The target is a bacterial dihydrofolate reductase, and the binder is a nanobody, numbered here sequentially along its chain.

Target sequence: MILSLIVAMTPSGLIGRDNQIPWHLRRDLRRFRRLTVGKPIIMGRKTFESIGRPLPKRPNIVLTRQAEFTAVAEDGHLHIAHSPAEALALAQAHLDETGEVFVIGGTAVYRAFLPQADRIYLTLVEADMAGDTYFPELIKLDTAVWREHERQSHPPDPQNPYPHHFITYHRHP

Starting nanobody: QVQLVESGGGLVQAEGSLRLSCLVSGDIFPLSLMGWYRQAPGKQREFVARILFEDNARYADSVRGRFTISKDNSKKTLYLQMGSLQPEDTAVYYCRLLSFRDYWGQGTQVTVSS

Predicted structure:
Amino acid sequence: MILSLIVAMTPSGLIGRDNQIPWHLRRDLRRFRRLTVGKPIIMGRKTFESIGRPLPKRPNIVLTRQAEFTAVAEDGHLHIAHSPAEALALAQAHLDETGEVFVIGGTAVYRAFLPQADRIYLTLVEADMAGDTYFPELIKLDTAVWREHERQSHPPDPQNPYPHHFITYHRHP
Amino acid sequence: QVQLVESGGGLVQAEGSLRLSCLVSGDIFPLSLMGWYRQAPGKQREFVARILFEDNARYADSVRGRFTISKDNSKKTLYLQMGSLQPEDTAVYYCRLLSFRDYWGQGTQVTVSS
Repeated sequence: MILSLIVAMTPSGLIGRDNQIPWHLRRDLRRFRRLTVGKPIIMGRKTFESIGRPLPKRPNIVLTRQAEFTAVAEDGHLHIAHSPAEALALAQAHLDETGEVFVIGGTAVYRAFLPQADRIYLTLVEADMAGDTYFPELIKLDTAVWREHERQSHPPDPQNPYPHHFITYHRHP
Repeated sequence: QVQLVESGGGLVQAEGSLRLSCLVSGDIFPLSLMGWYRQAPGKQREFVARILFEDNARYADSVRGRFTISKDNSKKTLYLQMGSLQPEDTAVYYCRLLSFRDYWGQGTQVTVSS
């Protein structure tokens, strides 16, 4: 199993505002789909509610402390976990040949899995804005533990109004 | 906490050159966005240049080709090399570091005489 975080944030660590992503980058959405299709995704209840439905063509795992939380996916690819260990057990049962599982947010779920994560897929968005949801742990990422594996920079364009950078970190062996 | 101290400002003749420095006291993280802004008397503060990582620089159109931003992470110093200076470049120049907090220096005066 390869445990990966996938996250978009600003240089200030902003990841959300009013339970939504405060920017729209078509290139980042396409990258997210390409990386996660066919693979288990782990998210918190608030992230699931913000998306509004299970993401298609991949196992969705919602991590919540609410024992009574129930949701039904039309295609049967929705799973509820009540602990990080249960979420990983469910992900293990649905791995593809790559063995990769993605944590897609929010902040509490990122924090729960960061200590055991193997990879971080970061989209750094050059936006100067304020919000209410931050993940500063990625700004303070320990370079003795995490190595930059790949980086690709993109200028703004009509469908991607901010400069943005795709950065992959791997945990040192 | 982080403090930013600018230096290298002064009076210079038109077409002259200056090099501004910004010394950062505190930690600089790899994802921090660093830049220079300026404010002329009676005007709003405006963007001049910014750098991300070691080599990803952007410039305002008014300074492109004349100014160069750079940084030296080992010295915790941000630089602005200003060439072909014009009287319109007269302003207080501010260093900025955008990280989990937004830090600004106190500014350094640049005056370009004709």

Everything below, the structures as well as the effects of the mutations, was computed from modelled interfaces; nothing was measured at the bench.

Step 1: Leu31Val with Arg96Leu

Both mutations were made on the starting nanobody. Leu31, in CDR1, rested against the target's strand residues Leu122 and Leu124. Arg96, in CDR3, formed a salt bridge with the target's Asp128.

The Leu31Val, Arg96Leu variant's affinity probably sinks far below the running best, so the start remained the template. Val31 still reached Leu124 and now met Ile139, but Leu96 had no lasting contact. A likely reason is that an uncharged leucine cannot pair with Asp128, though the two mutations were not separated.

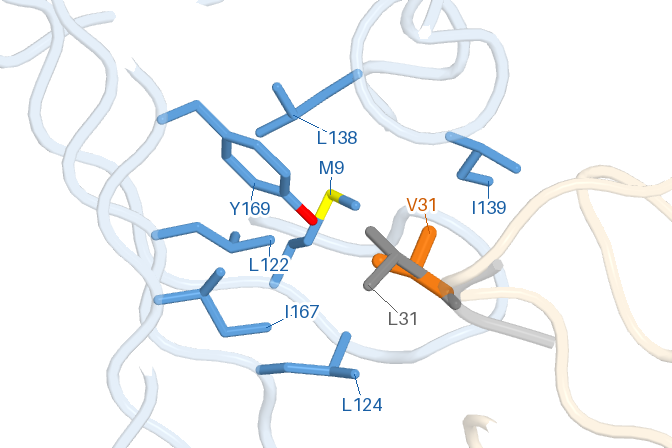
Leu31Val in close-up, old side chain gray, new one orange, and target residues including Leu122, Leu124 and Ile139 blue. These views use one predicted model apiece and draw its polar contacts as dashes; the description keeps to bonds found in a majority of the models.

Step 2: Pro30Gln, Arg50Tyr and Glu54Trp

Pro30 (CDR1) only grazed the target's Thr143. In CDR2, Arg50 made a salt bridge with the target's Glu126, while Glu54 had no steady partner.

Variant Pro30Gln, Arg50Tyr, Glu54Trp, scored against the target: no predicted change in affinity to speak of. The template stayed as it was. Tyr50 swapped the salt bridge for a hydrogen bond to Glu126, and the binder's Arg58 picked up a salt bridge to that same residue. Trp54 covered Leu124, Arg151, His165 and Ile167, but neighbouring Leu52 and Phe53 lost some of their own contacts there. The gains and losses may simply have offset each other.

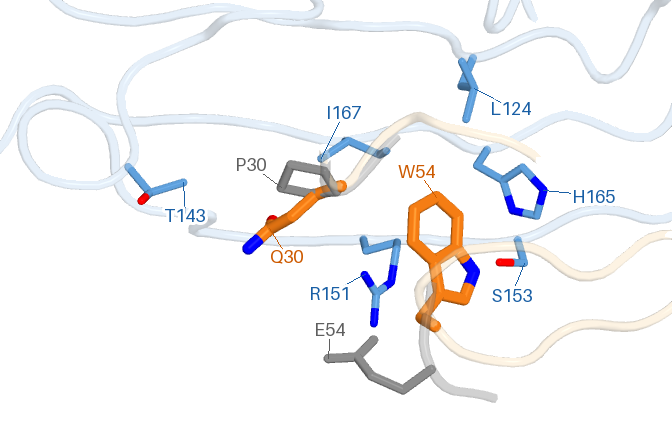
Glu54Trp and Pro30Gln in close-up, with target residues including Leu124, Thr143, Arg151 and His165.

Step 3: Phe29Leu with Leu98Ile

Phe29, in CDR1, lay against the target's Ile139 and Lys140. Leu98, in CDR3, touched the loop residue Pro11.

Once the Phe29Leu, Leu98Ile variant is considered, binding of the binder to the target is expected to increase relative to the running best. Both mutations were carried forward. Leu29 kept Ile139 but let go of Lys140, while Ile98 kept Pro11 and added Ser12. The broader contact at 98 may have helped, but the pair was never split, so neither mutation can claim the credit.

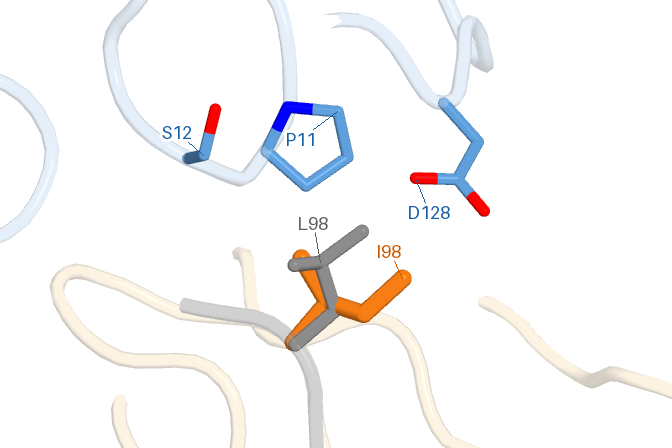
Leu98Ile in close-up, with the target's Pro11, Ser12 and Asp128.

Step 4: Leu52Ile, Phe53Leu and Phe100Met

In CDR2, Leu52 sat against the target's Leu124, Glu126 and His165, and Phe53 against Arg151, His165 and Ile167. Phe100, in CDR3, touched Lys140.

The Leu52Ile, Phe53Leu, Phe100Met variant's affinity probably rises above the running best, and all three mutations entered the template. Ile52 gave up His165. Leu53 kept its contacts, added Leu124, and made a hydrogen bond to Arg151 through its backbone. Met100 reached Ile139 as well as Lys140. Aliphatic side chains plausibly suit this largely greasy surface, though the three were only tested together.

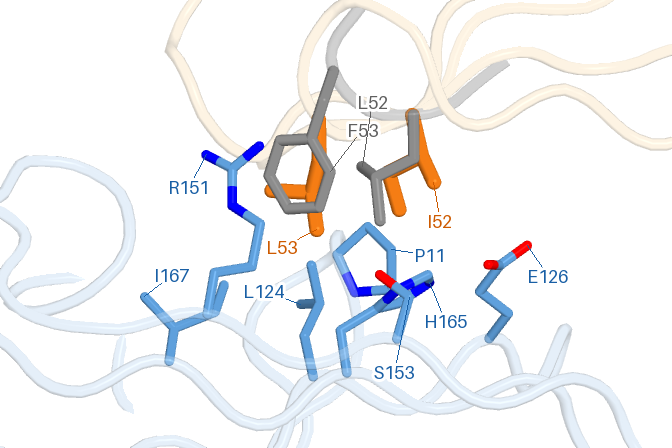
Phe53Leu and Leu52Ile in close-up, with target residues including Leu124, Glu126, Arg151 and Ile167.

Step 5: Ile52Phe with Asn56Ser

Ile52 now lay against the target's Leu124 and Glu126. Asn56, also in CDR2, lightly touched Ser153 and His165.

Variant Ile52Phe, Asn56Ser, scored against the target: a large predicted loss in affinity. The template was unchanged. The model found no binding arrangement it could trust, so there are no new contacts to read. Phenylalanine's extra bulk at 52 is one possible cause, but losing Asn56 could also have contributed.

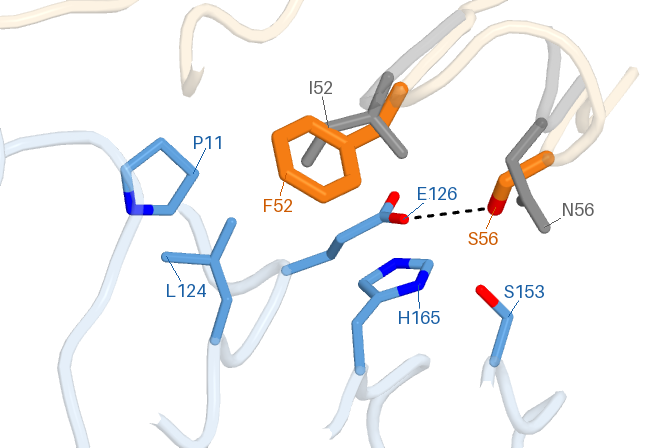
Ile52Phe and Asn56Ser in close-up, with target residues including Leu124, Glu126, Ser153 and His165.

Step 6: Leu31Trp with Arg58Val

Leu31 was resting on the target's Leu122. Arg58, in CDR2, lightly touched the loop residues Pro156 and Pro163.

Once the Leu31Trp, Arg58Val variant is considered, binding of the binder to the target is expected to decrease sharply relative to the running best. Neither mutation was kept. Trp31 spread over Met9, Leu122, Leu124, Ile139, Leu141 and Tyr169, yet Val58 had no steady contact and the binder's Leu33 lost Glu126. The contacts don't explain so large a drop; they do show that touching more residues is no guarantee of a better prediction.

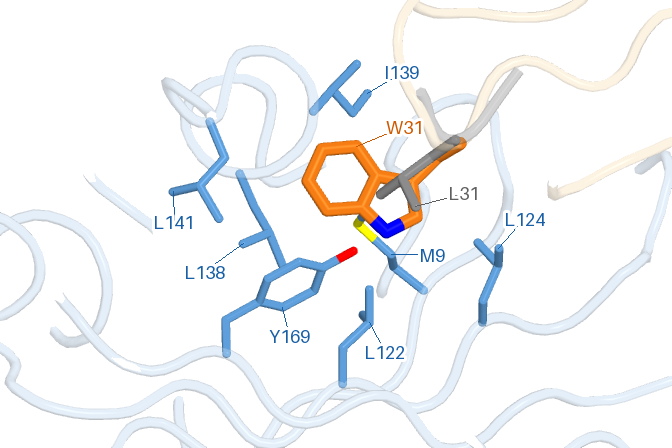
Leu31Trp in close-up, with target residues including Met9, Leu122, Leu124, Ile139 and Tyr169.

Step 7: Leu29Tyr, Ala57Thr and Met100Phe

Leu29 touched the target's Ile139, and Met100 touched Ile139 and Lys140. Ala57, in CDR2, had no steady contact.

The Leu29Tyr, Ala57Thr, Met100Phe variant's affinity probably stays level with the running best, so the template stood. Tyr29 regained Lys140 next to Ile139, Phe100 added Pro136, and Thr57 still touched nothing steadily. The extra contacts brought no clear predicted benefit, and they don't show why.

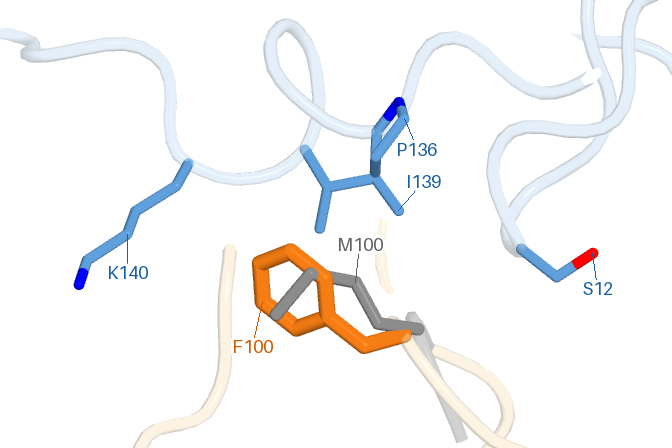
Met100Phe in close-up, with the target's Ser12, Pro136, Ile139 and Lys140.

Step 8: Leu53Glu with Met100Phe

Leu53 was set against the target's Leu124, Arg151, His165 and Ile167, with its backbone hydrogen bond to Arg151. Met100 again covered Ile139 and Lys140.

Variant Leu53Glu, Met100Phe, scored against the target: a large predicted loss in affinity. The template did not move. No dependable pose came out, so the new contacts are unknown. Since Phe100 had been tolerated in the previous step, suspicion falls on Glu53, whose charge is a poor match for Leu124 and Ile167.

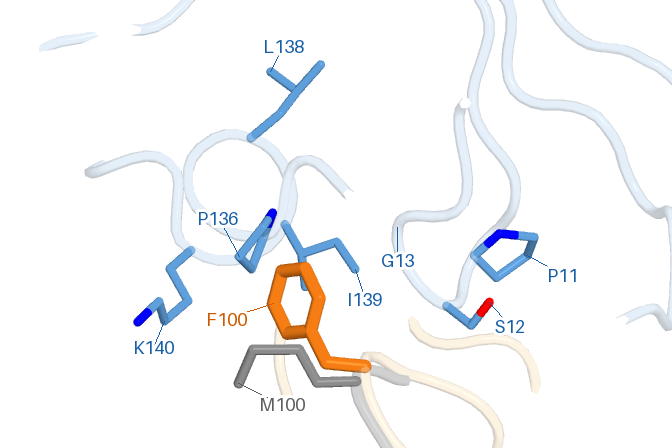
Met100Phe in close-up, laid onto the earlier design's pose, with target residues including Pro11, Pro136, Ile139 and Lys140.

Step 9: Leu33Val, Arg50Lys and Arg96Lys

Leu33, in CDR1, lay against the target's Pro11 and Glu126. Arg50 and Arg96 held their salt bridges to Glu126 and Asp128.

Once the Leu33Val, Arg50Lys, Arg96Lys variant is considered, binding of the binder to the target is expected to fall far below the running best. None of it was carried forward. Val33 kept only Pro11. Lys50 preserved its salt bridge, but Lys96 hardly reached Asp128. New salt bridges from the binder's Asp55 to Arg151 and Arg58 to Glu126 evidently didn't compensate. The weakened pairing at 96 and the smaller residue at 33 are both plausible contributors.

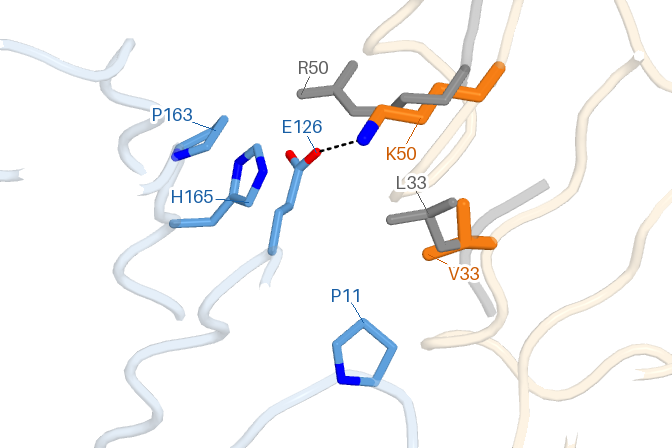
Leu33Val and Arg50Lys in close-up, with the target's Pro11, Glu126, Pro163 and His165.

Step 10: Leu29Val with Asn56Asp

Leu29 rested on the target's Ile139, while Asn56 made light contact with Ser153 and His165.

The Leu29Val, Asn56Asp variant's affinity probably sinks far below the running best, and the template was retained. Val29 had only a weak hold on Ile139, as might be expected of a shorter side chain. Asp56 gained a hydrogen bond to Ser153 and a firmer contact with His165, and the binder's Asp55 paired with Arg151. Those polar gains did not rescue the prediction.

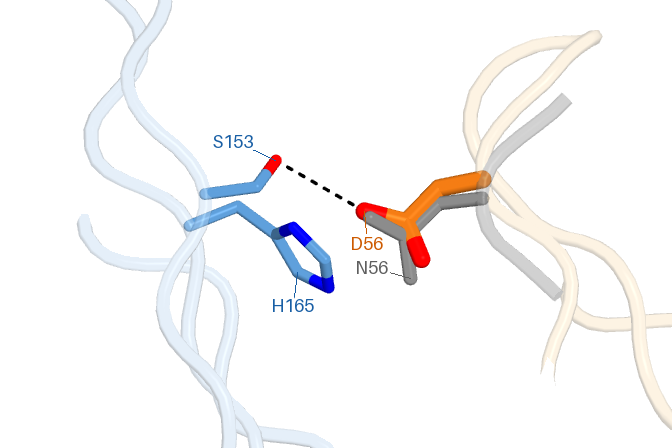
Asn56Asp in close-up, with the target's Ser153 and His165.

Step 11: Leu29Gly, Leu33Met and Ile52Met

Leu29 touched the target's Ile139, Leu33 touched Pro11 and Glu126, and Ile52 touched Leu124 and Glu126.

Variant Leu29Gly, Leu33Met, Ile52Met, scored against the target: a large predicted loss in affinity. The template stayed put. Gly29, with no side chain to offer, lost Ile139. Met33 kept Pro11 but not Glu126, while Met52 gained Pro11. Nearby, Leu53 lost Leu124, Ile167 and its backbone hydrogen bond to Arg151. The loss of greasy contact probably mattered, but the blame can't be divided among the three.

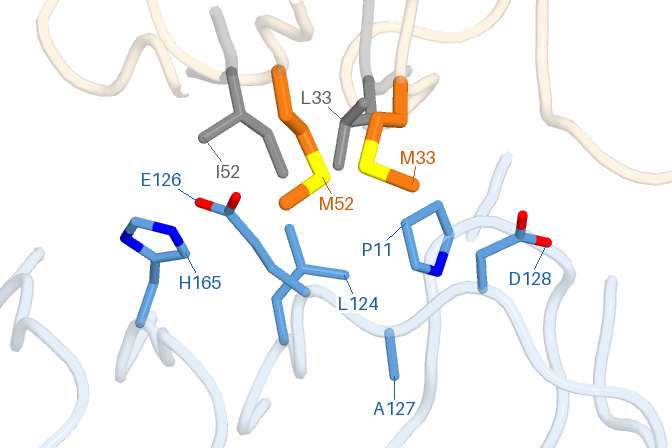
Ile52Met and Leu33Met in close-up, with target residues including Pro11, Leu124, Glu126 and His165.

Step 12: Ile52Arg, Arg96Lys and Ser99Tyr

Ile52 sat on the target's Leu124 and Glu126, and Arg96 was paired with Asp128. Ser99, in CDR3, lightly touched Pro11, Ser12 and Ile139.

Once the Ile52Arg, Arg96Lys, Ser99Tyr variant is considered, binding of the binder to the target is expected to decrease greatly relative to the running best. The template was kept. Again the model gave no reliable pose. Placing a charged arginine where Ile52 had met Leu124 is a reasonable suspect, but not an isolated one.

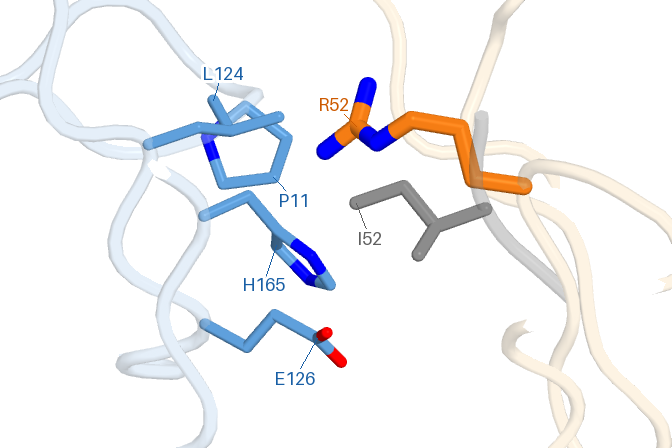
Ile52Arg in close-up, laid onto the earlier design's pose, with the target's Pro11, Leu124, Glu126 and His165.

Step 13: Leu29Tyr, Met34Leu and Ala57Thr

Leu29 was in contact with the target's Ile139. Met34 (CDR1) and Ala57 had no steady target contact.

The Leu29Tyr, Met34Leu, Ala57Thr variant's affinity probably rises above the running best, and all three mutations joined the template. Tyr29 covered both Ile139 and Lys140, and the binder's Ile98 regained Pro11; Leu34 and Thr57 still touched nothing steadily. Compared with step 7, this variant had Leu34 and kept Met100. Either difference could explain the better result.

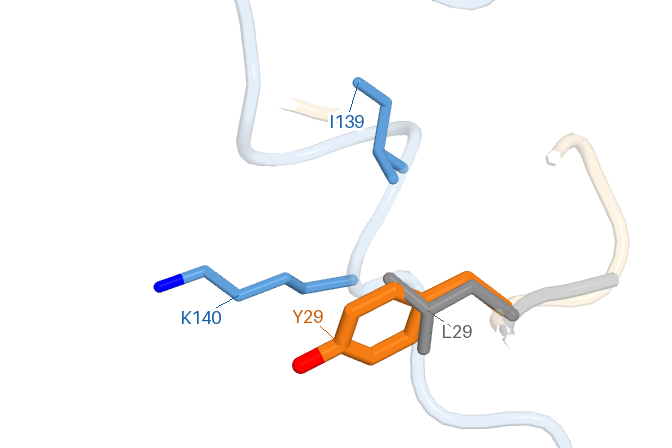
Leu29Tyr in close-up, with the target's Ile139 and Lys140.

Step 14: Leu33Gln with Arg96Lys

Leu33 touched the target's Pro11 and Glu126, and Arg96 formed its salt bridge with Asp128.

Variant Leu33Gln, Arg96Lys, scored against the target: a large predicted loss in affinity. The template was left alone. Gln33 kept Pro11 but lost Glu126. Lys96 did hold its salt bridge this time, and Asp55 paired with Arg151, but the binder's Asp102 came close to Asp128, where like charges repel. That repulsion and the polar residue at 33 may both have hurt.

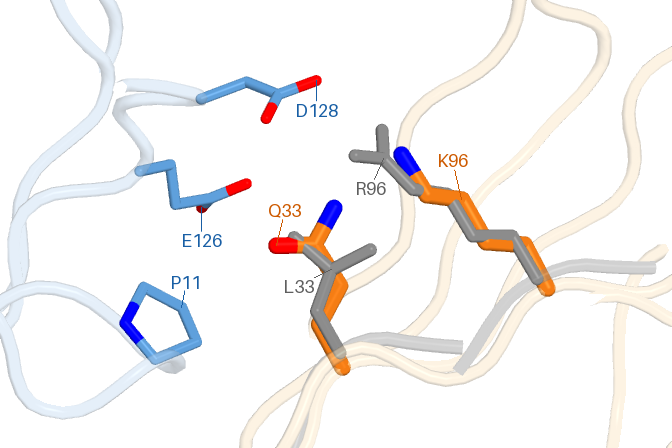
Leu33Gln and Arg96Lys in close-up, with the target's Pro11, Glu126 and Asp128.

Step 15: Leu31Ser, Leu33Val and Asp55Leu

Leu31 touched the target's Leu122, and Leu33 touched Pro11 and Glu126. Asp55, in CDR2, had no steady contact.

Once the Leu31Ser, Leu33Val, Asp55Leu variant is considered, binding of the binder to the target is expected to drop well below the running best. The template from step 13 stood. Ser31 touched Leu124 instead of Leu122, Val33 kept only Pro11, and Leu55 found no partner. Ile52 gained His165, but Arg50 lost some contact with Glu126 and Ile98 lost Pro11. Trimming two greasy CDR1 side chains is the likeliest cause.

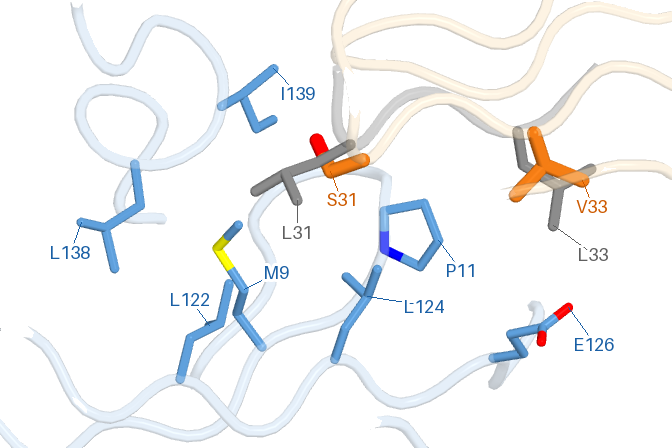
Leu31Ser and Leu33Val in close-up, with target residues including Pro11, Leu122, Leu124 and Glu126.

What this target wants

The best design overall was the step 13 variant, predicted to bind far better than the start. It carries Phe29Tyr, Met34Leu, Leu52Ile, Phe53Leu, Ala57Thr, Leu98Ile and Phe100Met.

Final sequence: QVQLVESGGGLVQAEGSLRLSCLVSGDIYPLSLLGWYRQAPGKQREFVARIILEDNTRYADSVRGRFTISKDNSKKTLYLQMGSLQPEDTAVYYCRLISMRDYWGQGTQVTVSS

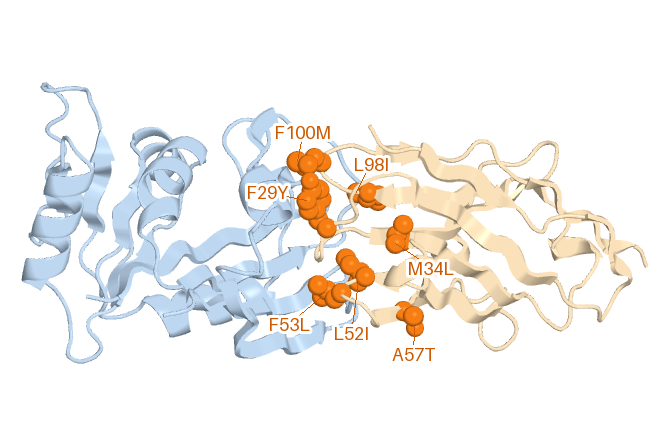
The whole final complex, target pale blue and binder pale orange, with side chains that differ from the start as orange spheres.

The predictions favor a greasy centre held between charged pairs. At 31 and 33, leucine was never bettered: valine, serine and tryptophan at 31, and valine, methionine and glutamine at 33, all appeared in variants that fell far, though always alongside other mutations. At 52, isoleucine against Leu124 and Glu126 looks best, with phenylalanine, methionine and arginine all in failed combinations. Leucine suits 53, and an acidic residue there is best avoided.

At 29, the side chain should reach Ile139 and preferably Lys140. Tyrosine did so in the best design, while valine and glycine lost most or all of that contact. Isoleucine at 98 and methionine at 100 belong to the best design, although phenylalanine at 100 was tolerated once.

For charge, keep Arg96 facing Asp128. Every variant that replaced it fell far, even one in which lysine preserved the salt bridge, though other mutations were always present. Arg50 opposite Glu126 is also worth keeping, but tyrosine there held level in one combination. Finally, don't chase contacts for their own sake: Trp31 and Asp56 both gained them in variants predicted to be much weaker.